# Side-chain substitutions in a minibinder against ATG12

The surface this binder covered on the ubiquitin-like protein ATG12 included an exposed strand rich in lysine, the loop leading into it, and a hydrophobic patch where the sheet meets a helix. The binder was an 80-residue miniprotein. All structures and binding outcomes here were computed, and none was measured.

Target sequence: MAAALLAPPASRKVVILFRSTGDAPILKQSKFKIAAGERFSKVIEFLRRQLHRDTLFLYVNSAFSPSPDDLIADLADAFAVDGKLIVNYACTHAWG

Starting binder: MHLVPVDVDFSGLSPRDLENAARENGAALRELRREARTSAEAREDVRDFVRYLRRMLAHARRHPELRELARLVERILGAL

Modelled complex:
């Protein structure tokens, strides 16, 4: 079975667990899977639609704010635990 | 292409929340069907969304108070 050693296969999926912080609304469905080849902008766009908010602040590992252009595979490789990438979201900037 | 819900406990969602979820995921499914004509990944995602909606339908059929939800999900699946 050949592997795509330099890039994640298009069929690879990453589970995202959304966690509200502060007074941000709690999602009714908090776990989703996304293709590892997608960019983080897709996660941002999705969450804005789900919460009906244009201004959201997303971060992983409690403090790192991913770029919209970051690859989901890279974020998962760096930060995922047990195959889940925990994405915190807030309606107000945590340090700003 | 899209985020697909996983490990959903439908019993924890109100009928209104379930209807909203069905409409949102049904819309995503319709969009993906256009892509699935030329993309194996989109076809895989279509199967995942269909599986999710079928699980919601099975849940709705077990609960008489969710009759309207069952009808909605049947219409969404039937439009495929």
């Amino acid at each position: 079975m050949a592997a795509a050693l330099l890039a994640p296969p298009a069929s690879r999926k990453v589970v995202i667990l959304f966690r509200s912080t502060g007074d941000a609304p709690i999602l009714k469905q908090s776990k989703f899977k996304i293709a590892a080849g997608e960019r983080f902008s897709k996660v941002i766009e999705f969450l804005r639609r789900q919460l009906h908010r244009d201004t959201l602040f997303l971060y992983v590992n409690s403090a790192f704010s991913p770029s919209p252009d970051d690859l989901i595979a890279d974020l998962a490789d760096a930060f995922a635990v047990d195959g889940k990438l925990i994405v915190n979201y807030a309606c107000t900037h945590a340090w700003g | 292409m899209h985020l697909v819900p996983v490990d959903v406990d439908f019993s924890g969602l109100s009928p209104r929340d379930l209807e909203n979820a069905a409409r949102e995921n049904g819309a995503a499914l319709r969009e993906l069907r256009r892509e699935a004509r030329t993309s194996a990944e989109a076809r895989e995602d279509v199967r995942d969304f269909v599986r999710y909606l079928r699980r919601m339908l099975a849940h709705a059929r077990r609960h008489p108070e969710l009759r309207e939800l069952a009808r909605l999900v049947e219409r969404i699946l039937g439009a495929l």

In the starting model, the binder's N-terminal loop ran along the target strand, with binder V4 and V6 making backbone hydrogen bonds to target K33 and K31. Binder L3 sat against target F18, F32, I34 and F46, while binder D7, D17, D45 and D48 formed salt bridges with target K31, K28, K13 and K33, respectively. Each variant was compared with the template, meaning the best design up to that point.

## M to S at position 1

Given M to S at position 1, the model expected improved binding. At the tip of the binder's N-terminal loop, methionine had only grazed target A35 and E38, and serine was similarly loose against target E38 and K42. These contacts did not explain the gain. The variant became the template.

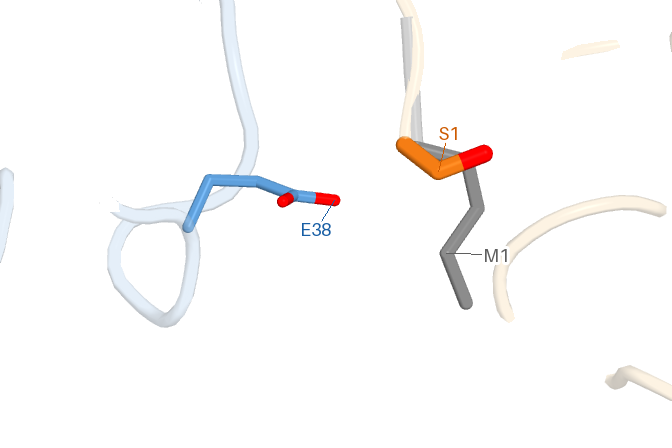
M to S at binder position 1 beside target E38, with the old side chain gray, the new one orange and the target blue. Dashes in these pictures mark polar contacts in a single prediction; some don't hold up in repeat predictions, and the text doesn't count them.

## E to F at position 24 and A to D at position 28

In the variant with E to F at position 24 and A to D at position 28, predicted recognition of the target was better. Both sites lay in the binder's first helix. Glutamate had only brushed target Q50, whereas phenylalanine rested against F46, R49 and Q50 of the target helix. Alanine had lacked a steady partner, and aspartate formed a salt bridge with target R49.

An aromatic ring on a partly nonpolar surface and a carboxylate beside arginine were both plausible benefits, but this comparison could not separate them. Both substitutions were carried forward.

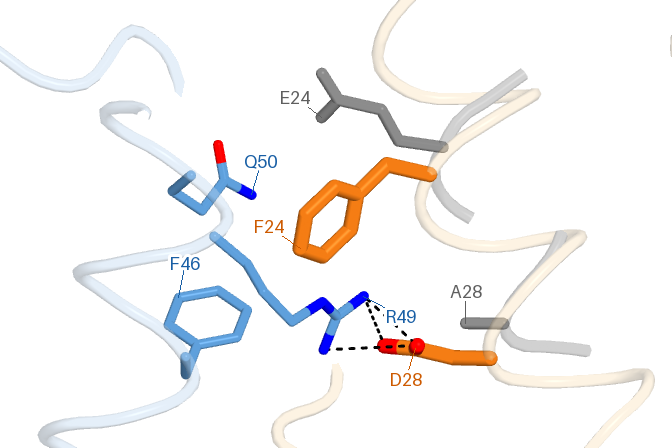
E to F at binder position 24 and A to D at position 28, with target F46, R49 and Q50.

## D to N at position 28

Putting D to N at position 28 into the binder was predicted to make binding much weaker. Asparagine has nearly the shape of aspartate but no charge, and the salt bridge to target R49 disappeared. Binder F24 also lost its contact with that arginine, although binder E41 gained one with target A35. The charge probably mattered both directly and by holding the arginine beside the ring. The template kept D28.

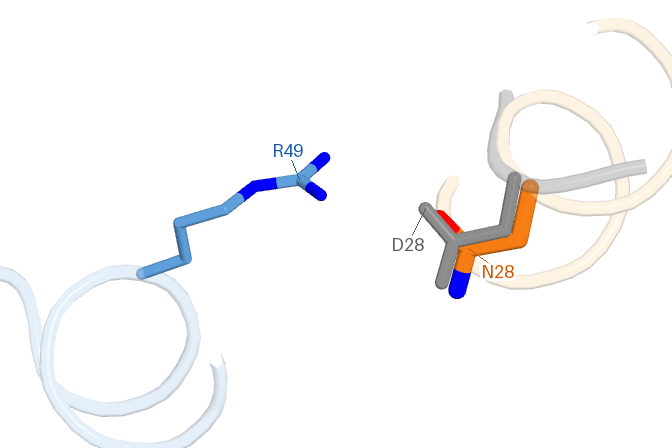
D to N at binder position 28, with target R49.

## F to D at position 24 and D to F at position 28

Given F to D at position 24 and D to F at position 28, the model expected greatly diminished binding. The first helix carried the same side chains in exchanged places, and neither found a steady partner. Besides the ring's packing and the bridge to target R49, the variant lost the packing of binder V4 on target K33 and binder D17 on target K28. Placement evidently mattered more than composition, and the swap was dropped.

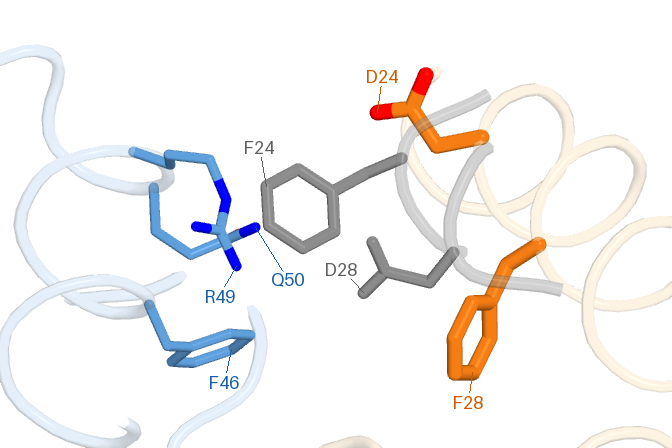
F to D at binder position 24 and D to F at position 28, with target F46, R49 and Q50.

## D to F at position 48

In the variant with D to F at position 48, computed recognition was far poorer. This aspartate in the binder's second helix had lain against target K33 and paired with its charge. Phenylalanine is bulkier and cannot form a salt bridge, so either property could have hurt. The model could not place this variant reliably, leaving its new contacts unknown. D48 stayed in the template.

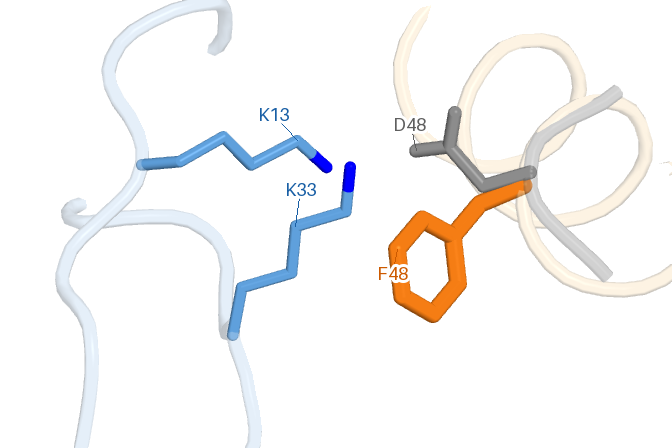
D to F at binder position 48, laid onto the template's pose, with target K13 and K33.

## L to F at position 3 and F to T at position 24

Combining L to F at position 3 with F to T at position 24 was predicted to make binding much weaker. In the binder's loop, phenylalanine kept leucine's contacts with target F32, I34, K42 and F46 but traded F18 for V43. Binder S1 gained a hydrogen bond to the backbone of target A35.

In the first helix, the short threonine made no lasting contact, and binder D28 lost its bridge to target R49. Those losses offered a likely explanation, though a cost at position 3 could not be excluded. Neither substitution was kept.

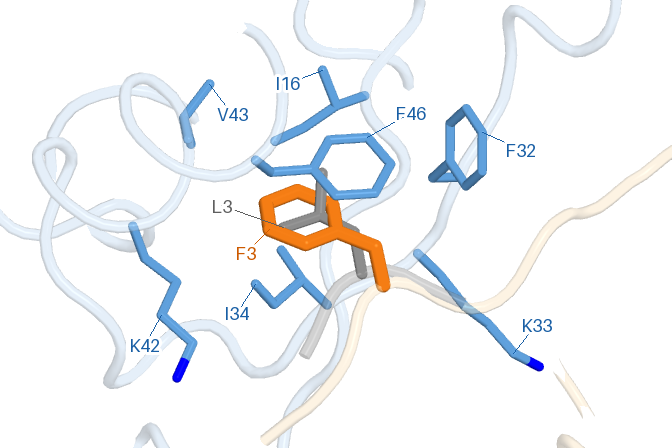
L to F at binder position 3, among target residues including F32, I34, V43 and F46.

## Y to H at position 52

Given Y to H at position 52, the model expected diminished binding. Tyrosine had reached from the second helix to hydrogen-bond with target Q29, while histidine only skimmed that loop residue. Histidine can form hydrogen bonds too, so its shorter reach was the probable trouble. A hydrogen bond from binder S1 to target E38 and packing of binder A21 on target Q29 appeared without making up the difference. The template retained Y52.

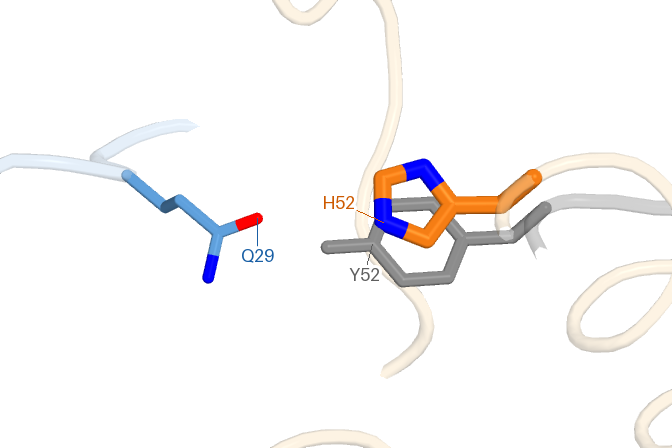
Y to H at binder position 52, with target Q29.

## V to I at position 8 and F to D at position 24

In the variant with V to I at position 8 and F to D at position 24, predicted recognition was far poorer. Valine in the binder's loop had nestled against target Q29, which the larger isoleucine hardly met. Aspartate held none of the ring's contacts, and the bridge from binder D28 to target R49 went too, although binder S1 gained a hydrogen bond to target E38.

Extra negative charge near the arginine thus seemed no replacement for packing, with the caveat that isoleucine's share was unknown. The template was unchanged.

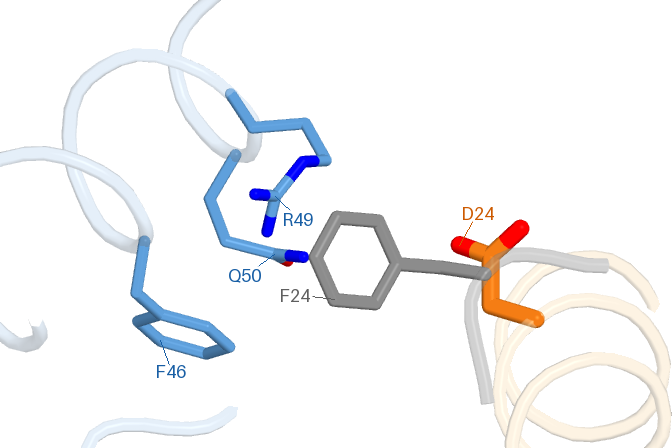
F to D at binder position 24, with target F46, R49 and Q50.

## F to Q at position 24

Introducing F to Q at position 24 was expected to make binding weaker. Glutamine exchanged the ring's packing on the target helix for a hydrogen bond to target Q50, and binder S1 gained one to target E38. This time the bridge from binder D28 survived. That may be why the penalty was smaller than in the threonine and aspartate variants, although those carried other substitutions as well. Phenylalanine stayed.

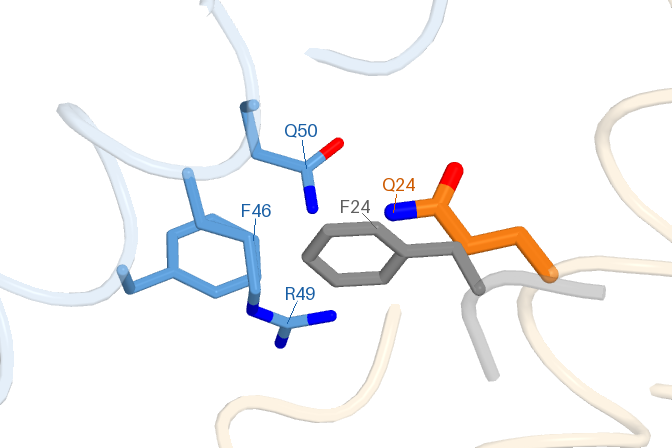
F to Q at binder position 24, with target F46, R49 and Q50.

## S to H at position 1 and L to Y at position 13

Given S to H at position 1 and L to Y at position 13, the model expected sharply diminished binding. In the current template, binder S1 lay against target E38 with a backbone hydrogen bond, and binder L13 rested on target K28 and Q29. Larger rings at these loop positions might have crowded the interface. With no dependable structure for the variant, neither substitution could be singled out, and both were discarded.

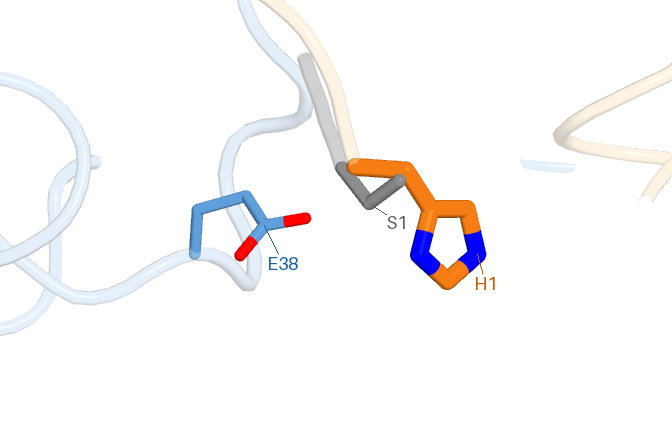
S to H at binder position 1, with target E38.

## P to F at position 5

In the variant with P to F at position 5, modelled recognition was far poorer. Proline had sat against target F32, between the binder residues that paired with the target's backbone. Replacing it added bulk and removed a backbone restraint, either of which might have disturbed that pairing. The variant's placement was too uncertain to check this, and proline was retained.

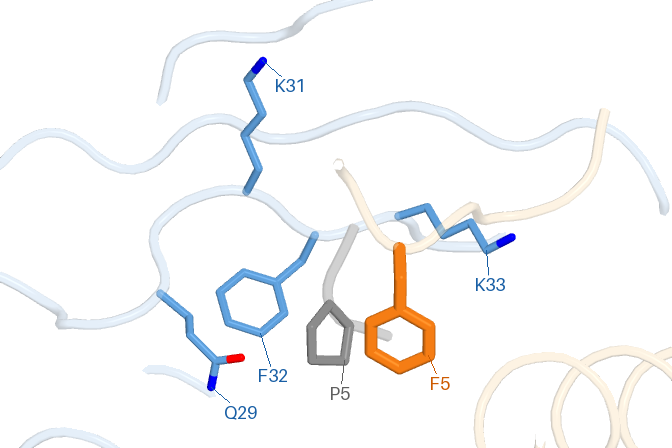
P to F at binder position 5, laid onto the template's pose, with target Q29, K31, F32 and K33.

## F to A at position 24

Changing F to A at position 24 was predicted to make binding much weaker. Alanine's methyl group kept no steady contact with the target helix, and binder D28 lost its salt bridge to target R49. As a lone substitution, this isolated the cost of removing the ring. Together with the asparagine variant at position 28, it suggested that the ring and the carboxylate supported each other around the same arginine. The template kept F24.

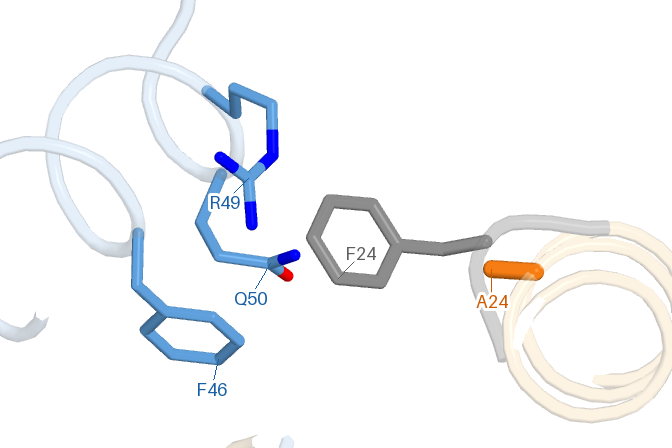
F to A at binder position 24, with target F46, R49 and Q50.

## D to N at position 48

Given D to N at position 48, the model expected diminished binding. The neutral amide lost the salt bridge to target K33 and retained only a glancing contact. Since size hardly changed, charge was the likely cause. The heavier penalty for phenylalanine here suggested a further cost from bulk or lost polarity. Aspartate remained.

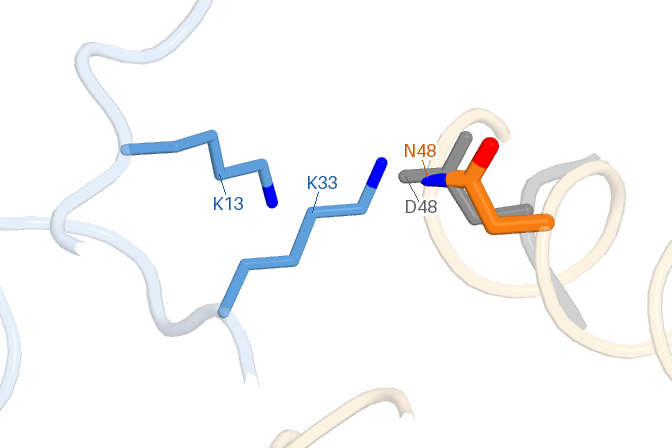
D to N at binder position 48, with target K13 and K33.

## L to F at position 3 and V to N at position 4

In the variant with L to F at position 3 and V to N at position 4, predicted recognition was far poorer. Leucine had occupied the target's hydrophobic patch, and valine had lain against target K33 while pairing with its backbone. Asparagine favors extended strands less than valine does, and phenylalanine may have fitted the patch less well. No trustworthy arrangement emerged to distinguish these ideas, and neither substitution was tested alone. Both were dropped.

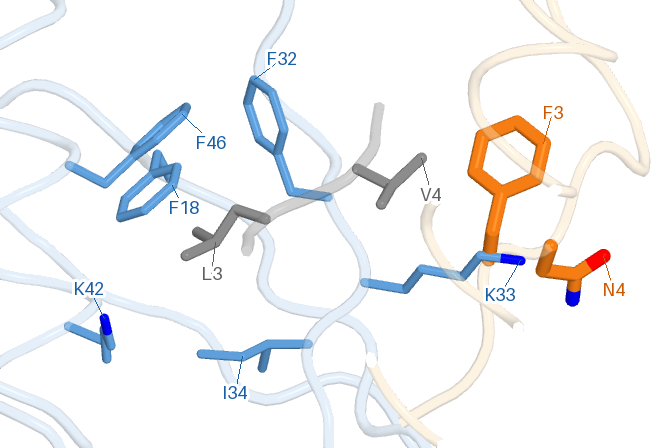
L to F at binder position 3 and V to N at position 4, laid onto the template's pose, with target F18, F32, K33, I34, K42 and F46.

## L to A at position 32

Adding L to A at position 32 to the binder was predicted to make binding tighter. Neither side chain at this first-helix site steadily touched the target. The new contacts lay elsewhere: binder S1 hydrogen-bonded to the backbone of target A35, binder E44 formed a salt bridge with target K13, and binder Y52 settled against target Q29. The smaller residue may have let the helices seat differently, an indirect effect that the contacts could not establish. This variant became the template.

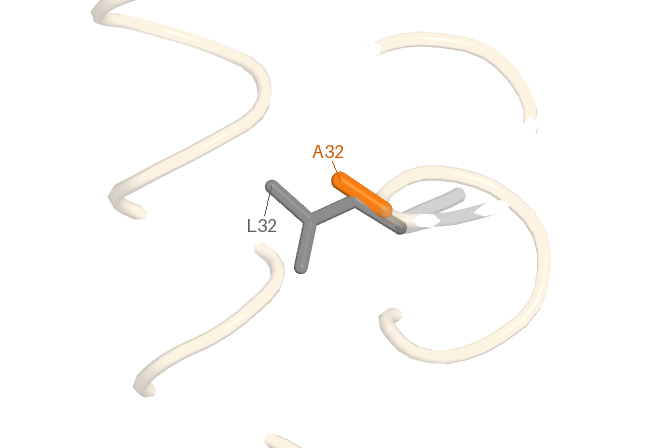
L to A at binder position 32, with no target residue near enough to be drawn.

## P to I at position 5 and E to D at position 41

Given P to I at position 5 and E to D at position 41, the model expected diminished binding. Isoleucine kept the loop's contact with target F32 and also reached Q29. In the second helix, glutamate had touched target S11 and A35 near the like-charged E38, whereas the shorter aspartate hydrogen-bonded to the side chain and backbone of target S11. Binder A40 also met target A10.

However, binder V8 and D17 lost their packing on target Q29 and K28, and binder E44 lost its hydrogen bond to target S11. These losses may have outweighed the local gains, though neither substitution could be blamed individually. Neither was kept.

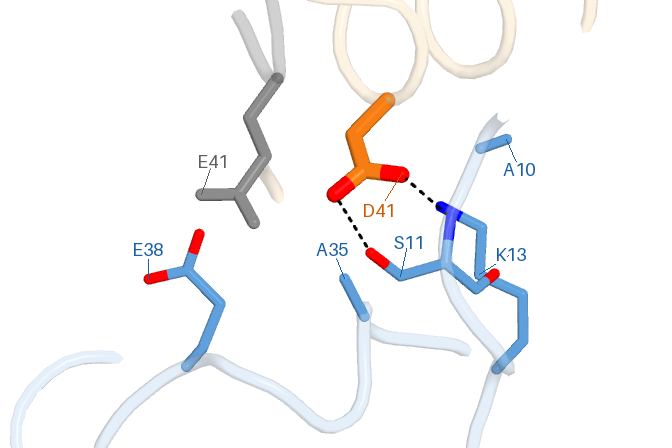
E to D at binder position 41, with target A10, S11, K13, A35 and E38.

## The resulting design and what ATG12 wants

The best design carried M to S at position 1, E to F at position 24, A to D at position 28 and L to A at position 32. Its predicted binding was far better than the start's, and its interface was modelled with confidence.

Final binder: SHLVPVDVDFSGLSPRDLENAARFNGADLREARREARTSAEAREDVRDFVRYLRRMLAHARRHPELRELARLVERILGAL

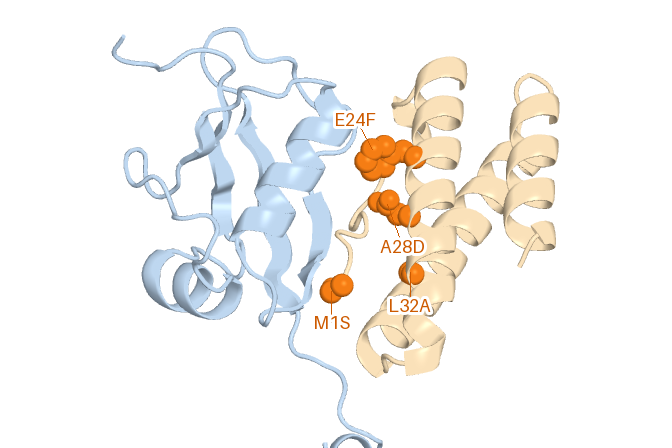
The final complex, with the target pale blue, the binder pale orange and side chains that differ from the start as orange spheres.

The predictions favored an extended binder segment pairing with the backbone of target K31 and K33, with leucine at position 3 on the hydrophobic patch and proline at position 5 against target F32. The best-supported preference was for phenylalanine at binder position 24 together with aspartate at 28, both engaging target R49. They also favored a negative charge at binder position 48 for target K33, tyrosine's reach at 52 for target Q29, and, for less clear reasons, small residues at 1 and 32.

The choices to avoid, by these predictions, were neutralizing binder D28 or D48, putting a small or polar residue at position 24, and placing a bulky ring at 5 or 48. Larger rings at binder positions 1, 3 and 13 also appeared in poorly ranked variants, but only alongside other substitutions, so the case against them was less firm.